Scientist: The target is the chemotaxis protein CheW from Sphingorhabdus soli: MERLYLIAQLAGTRVALRSSDVDSVVIVRNVTPVPQTQPHLVGLFALRSRVMTLIDARVVVGADTAAHGADGDKAIVVKVGGHAYGIIADAVEDACFLDGEELPIRGKLSPGWRAIAEAMIEHAGETVLVVNPERLVNPPLAHAA

The starting antibody Fv, numbered sequentially along each chain, is: VH: QVQLVQSGGGVVQPGRSLKLSCLASGYSITEYDMNWVKQRPGRGLEWIGRIDADDGDTHYNQDFKDRFTISRDKSKNTLYLQMNSLRPEDTAVYYCARSNFIPLLDWGQGTLVTVSS VL: DIQMTQSPSTLSASVGDRVTITCKASENMFNLLSWYQQKPGKAPKLLIYGASTLHTGVPSRFSGSGSGTDFTLTISSLQPDDFATYYCGQHLDGLFTFGQGTKVEVK

Co-folded model of the target and the binder:
């Protein structure tokens, strides 16, 4: 049976997010920086009177890059614990139904990717990671620290 | 087996209020977004807004935000549209529809609202 | 808000014709676009989602293509059941926006 996925690039890696985990895709504008917060938090973004916390997936997975928060970036909006978060994406590629089963992860992943990935699925002849946005928002801090 | 059955339409005078209903069956509305769409006679489709029926979070087309309110009753599996201060240009067929992120998957049969003096 | 512009507004065609309808977005939408069919007096119904994927039960003569800002709905050989109004719709920034519609009429 087909399930809807959003295919995106996070921290340079193509991933899939289940549609049930995604609220919307937005274009980030007018980010308010928040100093001295957890390393993966970029800032605040307000869209039509709604405020969301922006997450830099590169920090979560251990990639070495300054927080990405410039206007014009895409963010994938997810809700975790009743709160909205925007996961900044390098690219948003497709929203598509995939008919394959989610498979156990096989092969080596860095500790950061292993912490957020739950499965693999076939897309366009390639295997992509299925990631859990809750783990992106609430990463295992002992792992990142 | 998903069905969206609408009710609550009719003829009303300008300045009055009306509440439309959309009863869902075959699924729980808490599992999807629920939407309202307006279509004036002989005109195109106009999205009014959506609600996440689980937590009540709403998103509106700016043109409707001031006078129209989307709500739901989880226990009755029912979506509502409250329309206030009605005007002649609100004369339209109103559709409810459920969505799964991108597409409007299933649509109700439509409810006609006529605003005239 | 993102604006969606359909072309043409009205199209006259005969059974068997190849019909092409375009939809242009004011901003990059990736493939976050759907196509809907509406017959007079009836609710719209979903034809295509994700720009190019046919919804269950939609005849294979319908196809969709495009990404970004330019999208196309094609009916390869028009049938009598296909005379209707067609709408594109997008869902970026948490808002849904429709094109103005394309009416396909009997020539």
């Amino acid at each position: 049976m087909e399930r809807l996925y959003l295919i995106a690039q996070l921290a340079g890696t193509r991933v899939a997010l289940r549609s049930s985990d995604v609220d919307s895709v937005v274009i980030v504008r007018n980010v308010t920086p928040v100093p001295q917060t957890q390393p993966h938090l970029v800032g605040l973004f307000a869209l039509r009177s709604r405020v969301m916390t922006l997450i830099d997936a590169r920090v979560v997975v251990g990639a070495d890059t300054a927080a990405h928060g410039a206007d014009g970036d895409k963010a994938i909006v997810v809700k975790v614990g009743g709160h909205a978060y925007g996961i900044i994406a390098d690219a948003v590629e497709d929203a598509c139904f995939l008919d394959g089963e989610e498979l156990p992860i096989r092969g080596k992943l860095s500790p950061g990717w292993r912490a957020i990935a739950e499965a693999m699925i076939e897309h366009a002849g390639e295997t992509v990671l299925v990631v859990n946005p809750e783990r992106l928002v609430n990463p295992p801090l002992a792992h990142a620290a | 087996q998903v069905q969206l059955v609408q009710s609550g339409g009719g003829v009303v005078q300008p300045g009055r209020s009306l509440k439309l209903s959309c009863l869902a069956s075959g699924y729980s509305i808490t599992e999807y977004d629920m939407n309202w769409v307006k279509q004036r006679p002989g005109r195109g489709l106009e999205w009014i807004g959506r609600i996440d029926a689980d937590d009540g979070d709403t998103h509106y087309n700016q043109d409707f935000k001031d006078r129209f309110t989307i709500s739901r009753d989880k226990s009755k599996n029912t979506l509502y549209l409250q329309m206030n201060s009605l005007r002649p240009e609100d004369t339209a067929v109103y559709y409810c529809a459920r969505s799964n992120f991108i597409p409007l998957l299933d649509w109700g049969q439509g409810t006609l609202v006529t605003v005239s003096s | 808000d993102i604006q969606m512009t359909q072309s043409p507004s009205t199209l006259s065609a005969s059974v068997g014709d190849r019909v092409t309808i375009t939809c242009k977005a004011s901003e990059n939408m990736f493939n976050l676009l759907s196509w809907y069919q509406q017959k007079p007096g009836k609710a719209p119904k979903l034809l295509i989602y994700g720009a190019s994927t046919l919804h269950t039960g939609v005849p294979s003569r319908f196809s969709g293509s495009g990404s970004g800002t330019d999208f196309t709905l094609t009916i390869s050989s028009l049938q009598p059941d296909d005379f209707a109004t067609y709408y594109c719709g997008q869902h970026l920034d948490g808002l849904f926006t429709f094109g103005q519609g394309t009416k396909v009429e009997v020539k």

Colleague: Nothing here is measured; all structures and binding effects are model predictions.

Scientist: What does light F30→Y/Y49→F do?

Colleague: Light F30 rests against target K74, and framework Y49 against target F97. Together, the changes are expected to reduce affinity sharply. One adds a hydroxyl and the other removes one, but without a reliable pose, neither can be singled out.

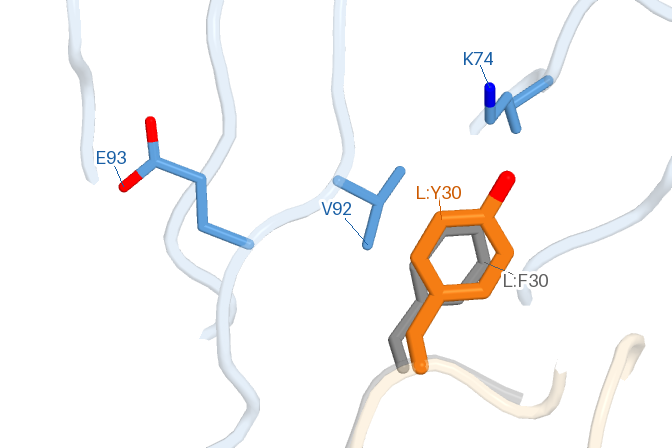
Light F30→Y is overlaid on the parent's pose near target K74, V92 and E93, with the old side chain gray, the new orange and target residues blue. The close-ups each come from a single predicted structure, whose polar contacts are dashed; the description keeps to bonds found in a majority of the models.

Scientist: And light D93→S, in CDR-L3?

Colleague: The aspartate forms a salt bridge with target R29 and hydrogen bonds with V25, I27 and R48. Predicted affinity hardly moves, so the parent stays. Serine keeps only the backbone pairing with V25, suggesting the other contacts add little net benefit.

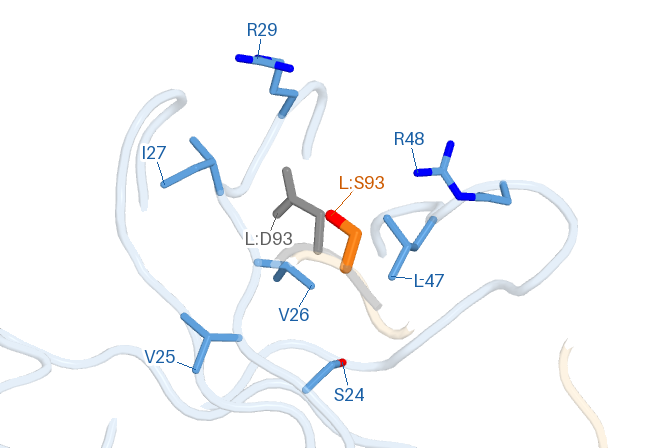
Light D93→S is shown with target V25, I27, R29 and R48.

Scientist: What about light T53→H?

Colleague: This CDR-L2 threonine has no lasting contact with the target. The modelled interaction gets stronger, and the variant becomes the parent. Histidine hydrogen-bonds to target D94 and lies against it and C96; its longer, polar side chain probably spans a gap threonine cannot.

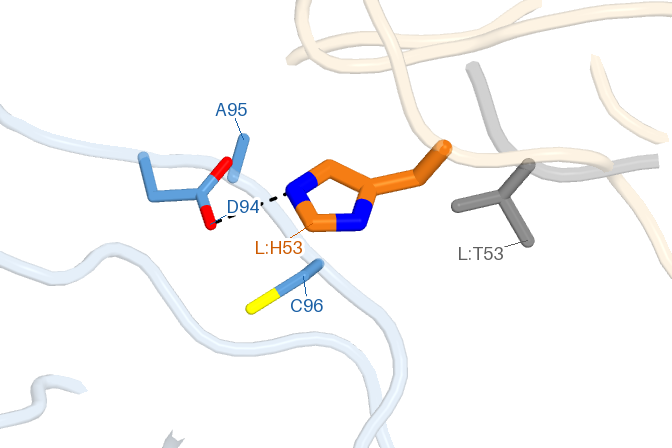
Light T53→H is shown with target D94, A95 and C96.

Scientist: How does light D93→Y/G94→S fare?

Colleague: In this parent, D93 hydrogen-bonds with target V25, I27 and R48, while G94 just grazes S24 and V25. The pair is expected to enhance affinity greatly and is carried forward. Y93 keeps those bonds, adds a backbone bond to S24 and nestles against V26 and L47. S94 bonds to target D23 and S24. Nonpolar burial and hydrogen bonding may both contribute, though this variant cannot separate them.

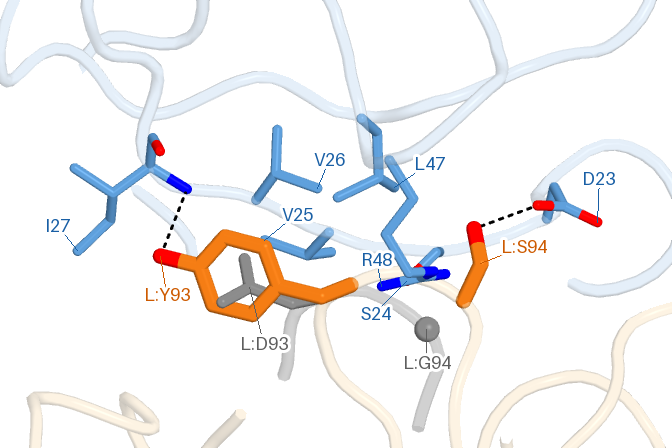
Light D93→Y/G94→S is shown with target D23 through I27, L47 and R48.

Scientist: What happens with light G50→S?

Colleague: This CDR-L2 glycine only brushes target D94 and A95. Serine makes the modelled interaction stronger and joins the parent. It hydrogen-bonds to the backbone of A95, which apparently outweighs the contacts lost from light N31 to target E93 and light Y49 to target C96.

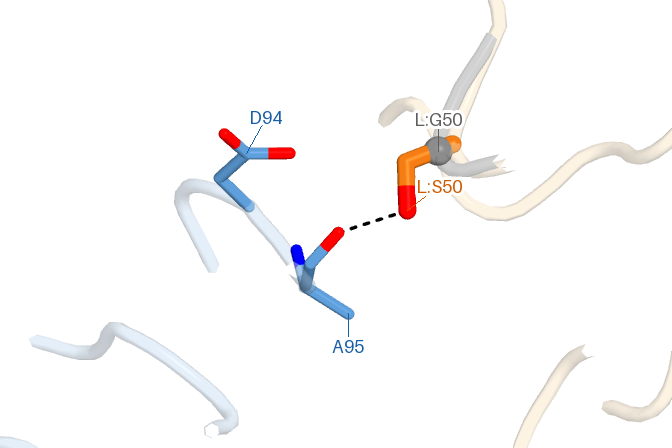
Light G50→S is shown with target D94 and A95.

Scientist: And heavy P103→K, in CDR-H3?

Colleague: The proline makes glancing contact with target L4. The modelled interaction gets much weaker, so proline stays. Lysine merely skims target F97, and heavy F101 shifts away from target S24 and V25. Proline may hold the loop in shape, and a charge probably suits these nonpolar surroundings poorly.

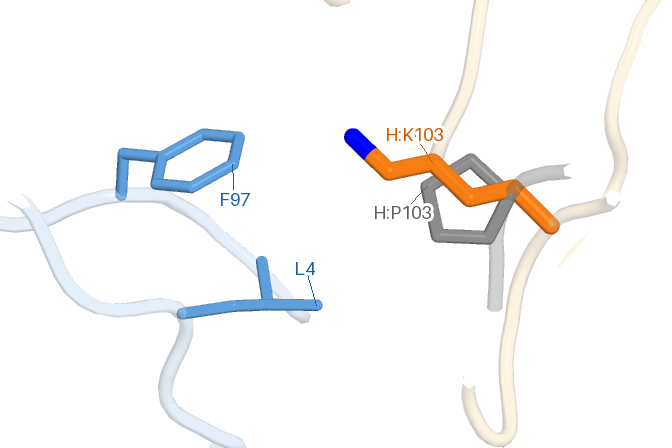
Heavy P103→K is shown with target L4 and F97.

Scientist: What about light H91→L?

Colleague: H91 hydrogen-bonds to target S24 through its backbone. Expected affinity is about the same, and the parent stands. Leucine keeps that bond, which needs no particular side chain.

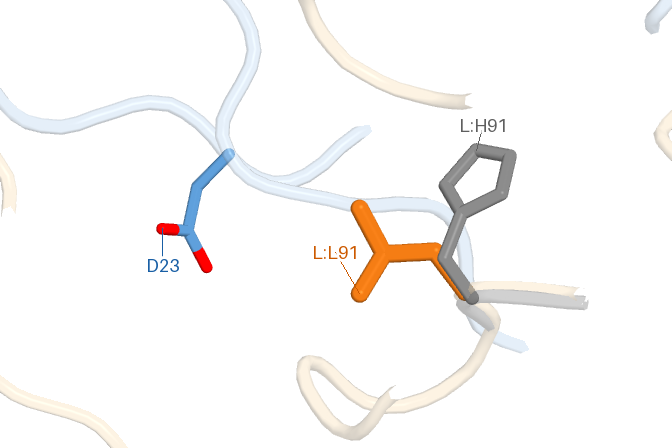
Light H91→L is shown with target D23.

Scientist: And light S94→G?

Colleague: The serine bonds to target D23 and S24. Restoring glycine is expected to reduce affinity, so serine remains. Those bonds disappear, as do the bonds from light H91 and Y93 to S24, and from Y93 to I27. Serine therefore seems to matter in its own right, perhaps by steadying the loop.

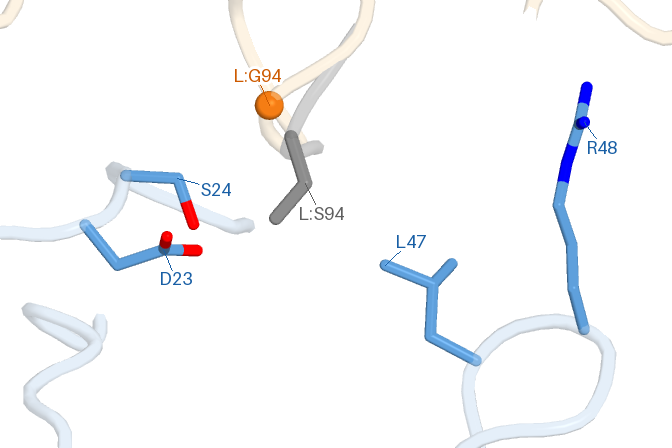
Light S94→G is shown with target D23, S24, L47 and R48.

Scientist: What does light N28→E do?

Colleague: This CDR-L1 asparagine sits at the fringe of target I27. The modelled interaction is essentially unchanged, as is the parent. Glutamate leans more fully on I27, but its charge gains no partner, which may explain why.

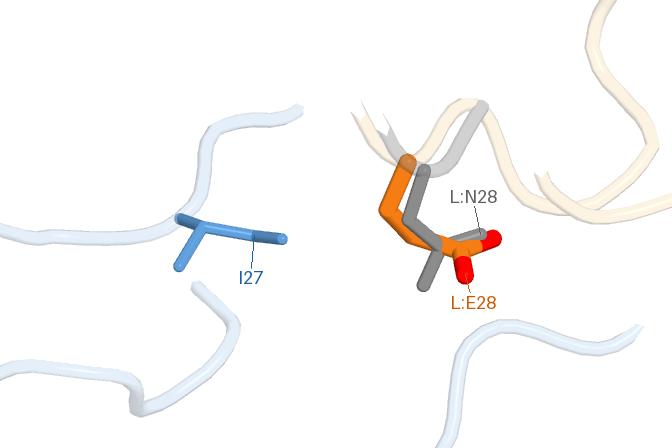
Light N28→E is shown with target I27.

Scientist: How about heavy L105→Q/light S50→I?

Colleague: Heavy L105 lightly touches target F97, and light S50 bonds to the A95 backbone. This variant is expected to reduce affinity severely and is dropped. Glutamine makes no persistent contact. Isoleucine meets target L4, A95 and F97 but loses the hydrogen bond, while heavy F101 leaves target L6, S24 and V25. Either change could be responsible.

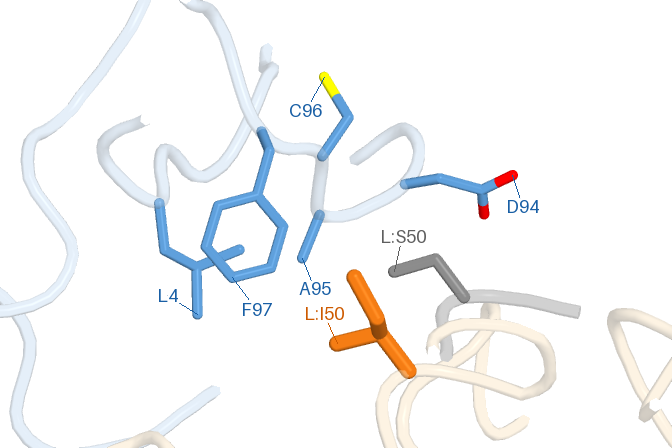
Light S50→I is shown with target L4, D94, A95, C96 and F97.

Scientist: And heavy T58→W?

Colleague: In CDR-H2, its backbone bonds to target R50. Predicted affinity stays level, so the change is not adopted. The backbone bond survives, and heavy H59 switches its hydrogen bond from target R50 to D23. The large ring apparently finds nothing to grip.

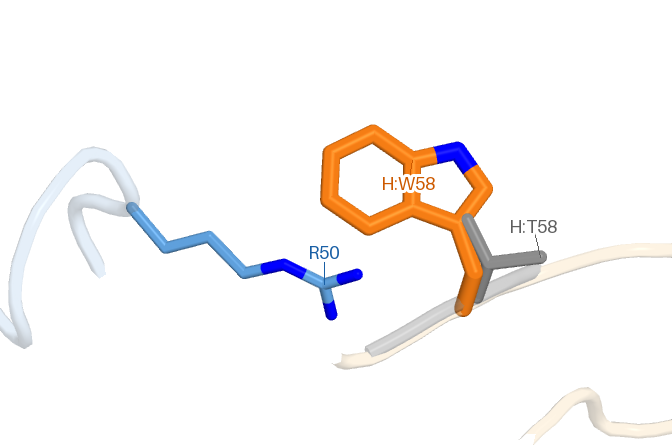
Heavy T58→W is shown with target R50.

Scientist: What happens with light L32→F?

Colleague: The leucine lies against target V25. The modelled interaction gets weaker, and leucine is retained. Phenylalanine also reaches target L6, V92, D94 and A95, but light F30 loses V92 and light H91 loses its bond to S24. The extra bulk probably displaces its neighbours.

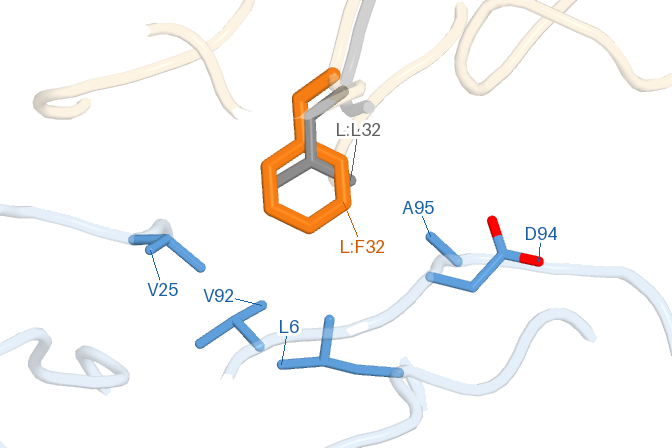
Light L32→F is shown with target L6, V25, V92, D94 and A95.

Scientist: And light Y49→P?

Colleague: The tyrosine sits against target F97. Proline is expected to reduce affinity and is not kept. It still touches F97, but light N31 loses its bond to target D94, while heavy N100 and P103 gain contacts. Losing the aromatic ring or distorting the framework backbone could explain the decline.

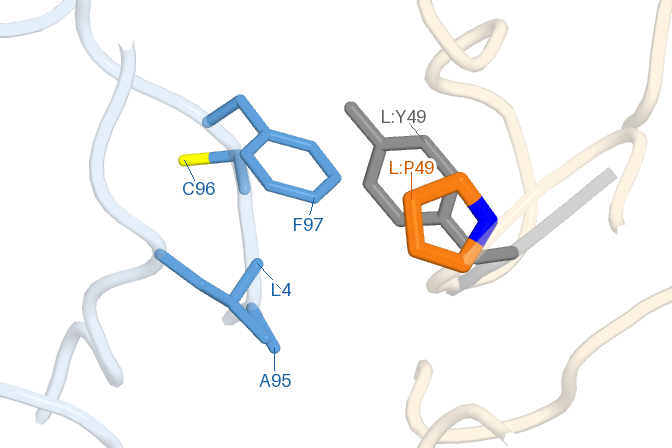
Light Y49→P is shown with target L4, A95, C96 and F97.

Scientist: What about light Y93→G/S94→D?

Colleague: Y93 contacts target S24 through I27, plus L47 and R48; S94 bonds to D23 and S24. The modelled interaction gets far weaker, so the parent stays. Glycine retains only the V25 backbone pairing. Aspartate touches L47 and forms a salt bridge with R48, but loses D23 and S24. Both the missing ring and an acid near target D23 may hurt.

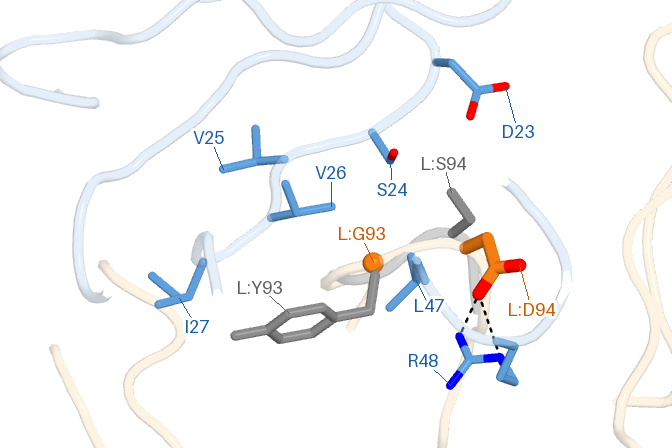
Light Y93→G/S94→D is shown with target D23 through I27, L47 and R48.

Scientist: Which design comes out best?

Colleague: The one carrying light G50→S/T53→H/D93→Y/G94→S, which is expected to enhance affinity greatly over the start: VH: QVQLVQSGGGVVQPGRSLKLSCLASGYSITEYDMNWVKQRPGRGLEWIGRIDADDGDTHYNQDFKDRFTISRDKSKNTLYLQMNSLRPEDTAVYYCARSNFIPLLDWGQGTLVTVSS VL: DIQMTQSPSTLSASVGDRVTITCKASENMFNLLSWYQQKPGKAPKLLIYSASHLHTGVPSRFSGSGSGTDFTLTISSLQPDDFATYYCGQHLYSLFTFGQGTKVEVK

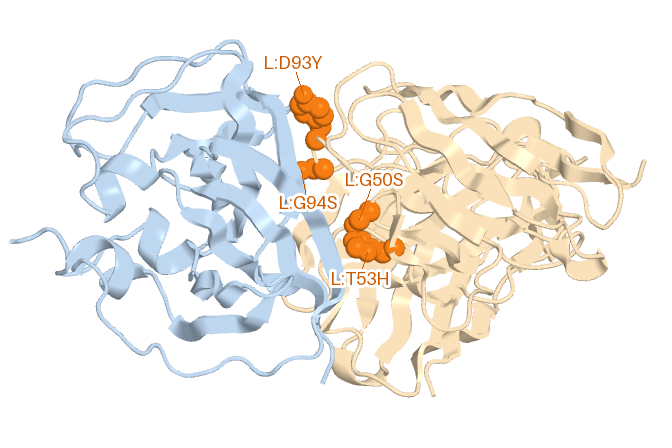
The final complex shows the target in pale blue, the binder in pale orange and the changed side chains as orange spheres.

Scientist: So what does this target want from a binder?

Colleague: The predictions favor close contact with two target strands. Along D23 to I27, they favor a small hydroxyl at light 94 beside an aromatic at light 93, though that tyrosine is never changed alone. Along D94 to F97, they favor hydrogen-bonding side chains: serine at light 50 and histidine at light 53.

Around these, the best model has nonpolar heavy F101 and light F30 and L32 against target V25, and light Y49 against F97. Heavy D52, D55 and D57 pair with target K79, D57 also with target R50, and heavy R50 with target D23, although no variant probes these salt bridges.

Light 28, light 91 and heavy 58 tolerate the changes tried. The predictions argue against lysine at heavy 103, extra bulk at light 32, proline at light 49 and glycine at light 94. They also disfavor the paired changes light F30→Y/Y49→F, heavy L105→Q/light S50→I and light Y93→G/S94→D. Added contacts seem to help little when they dislodge neighbours from target S24 and V25.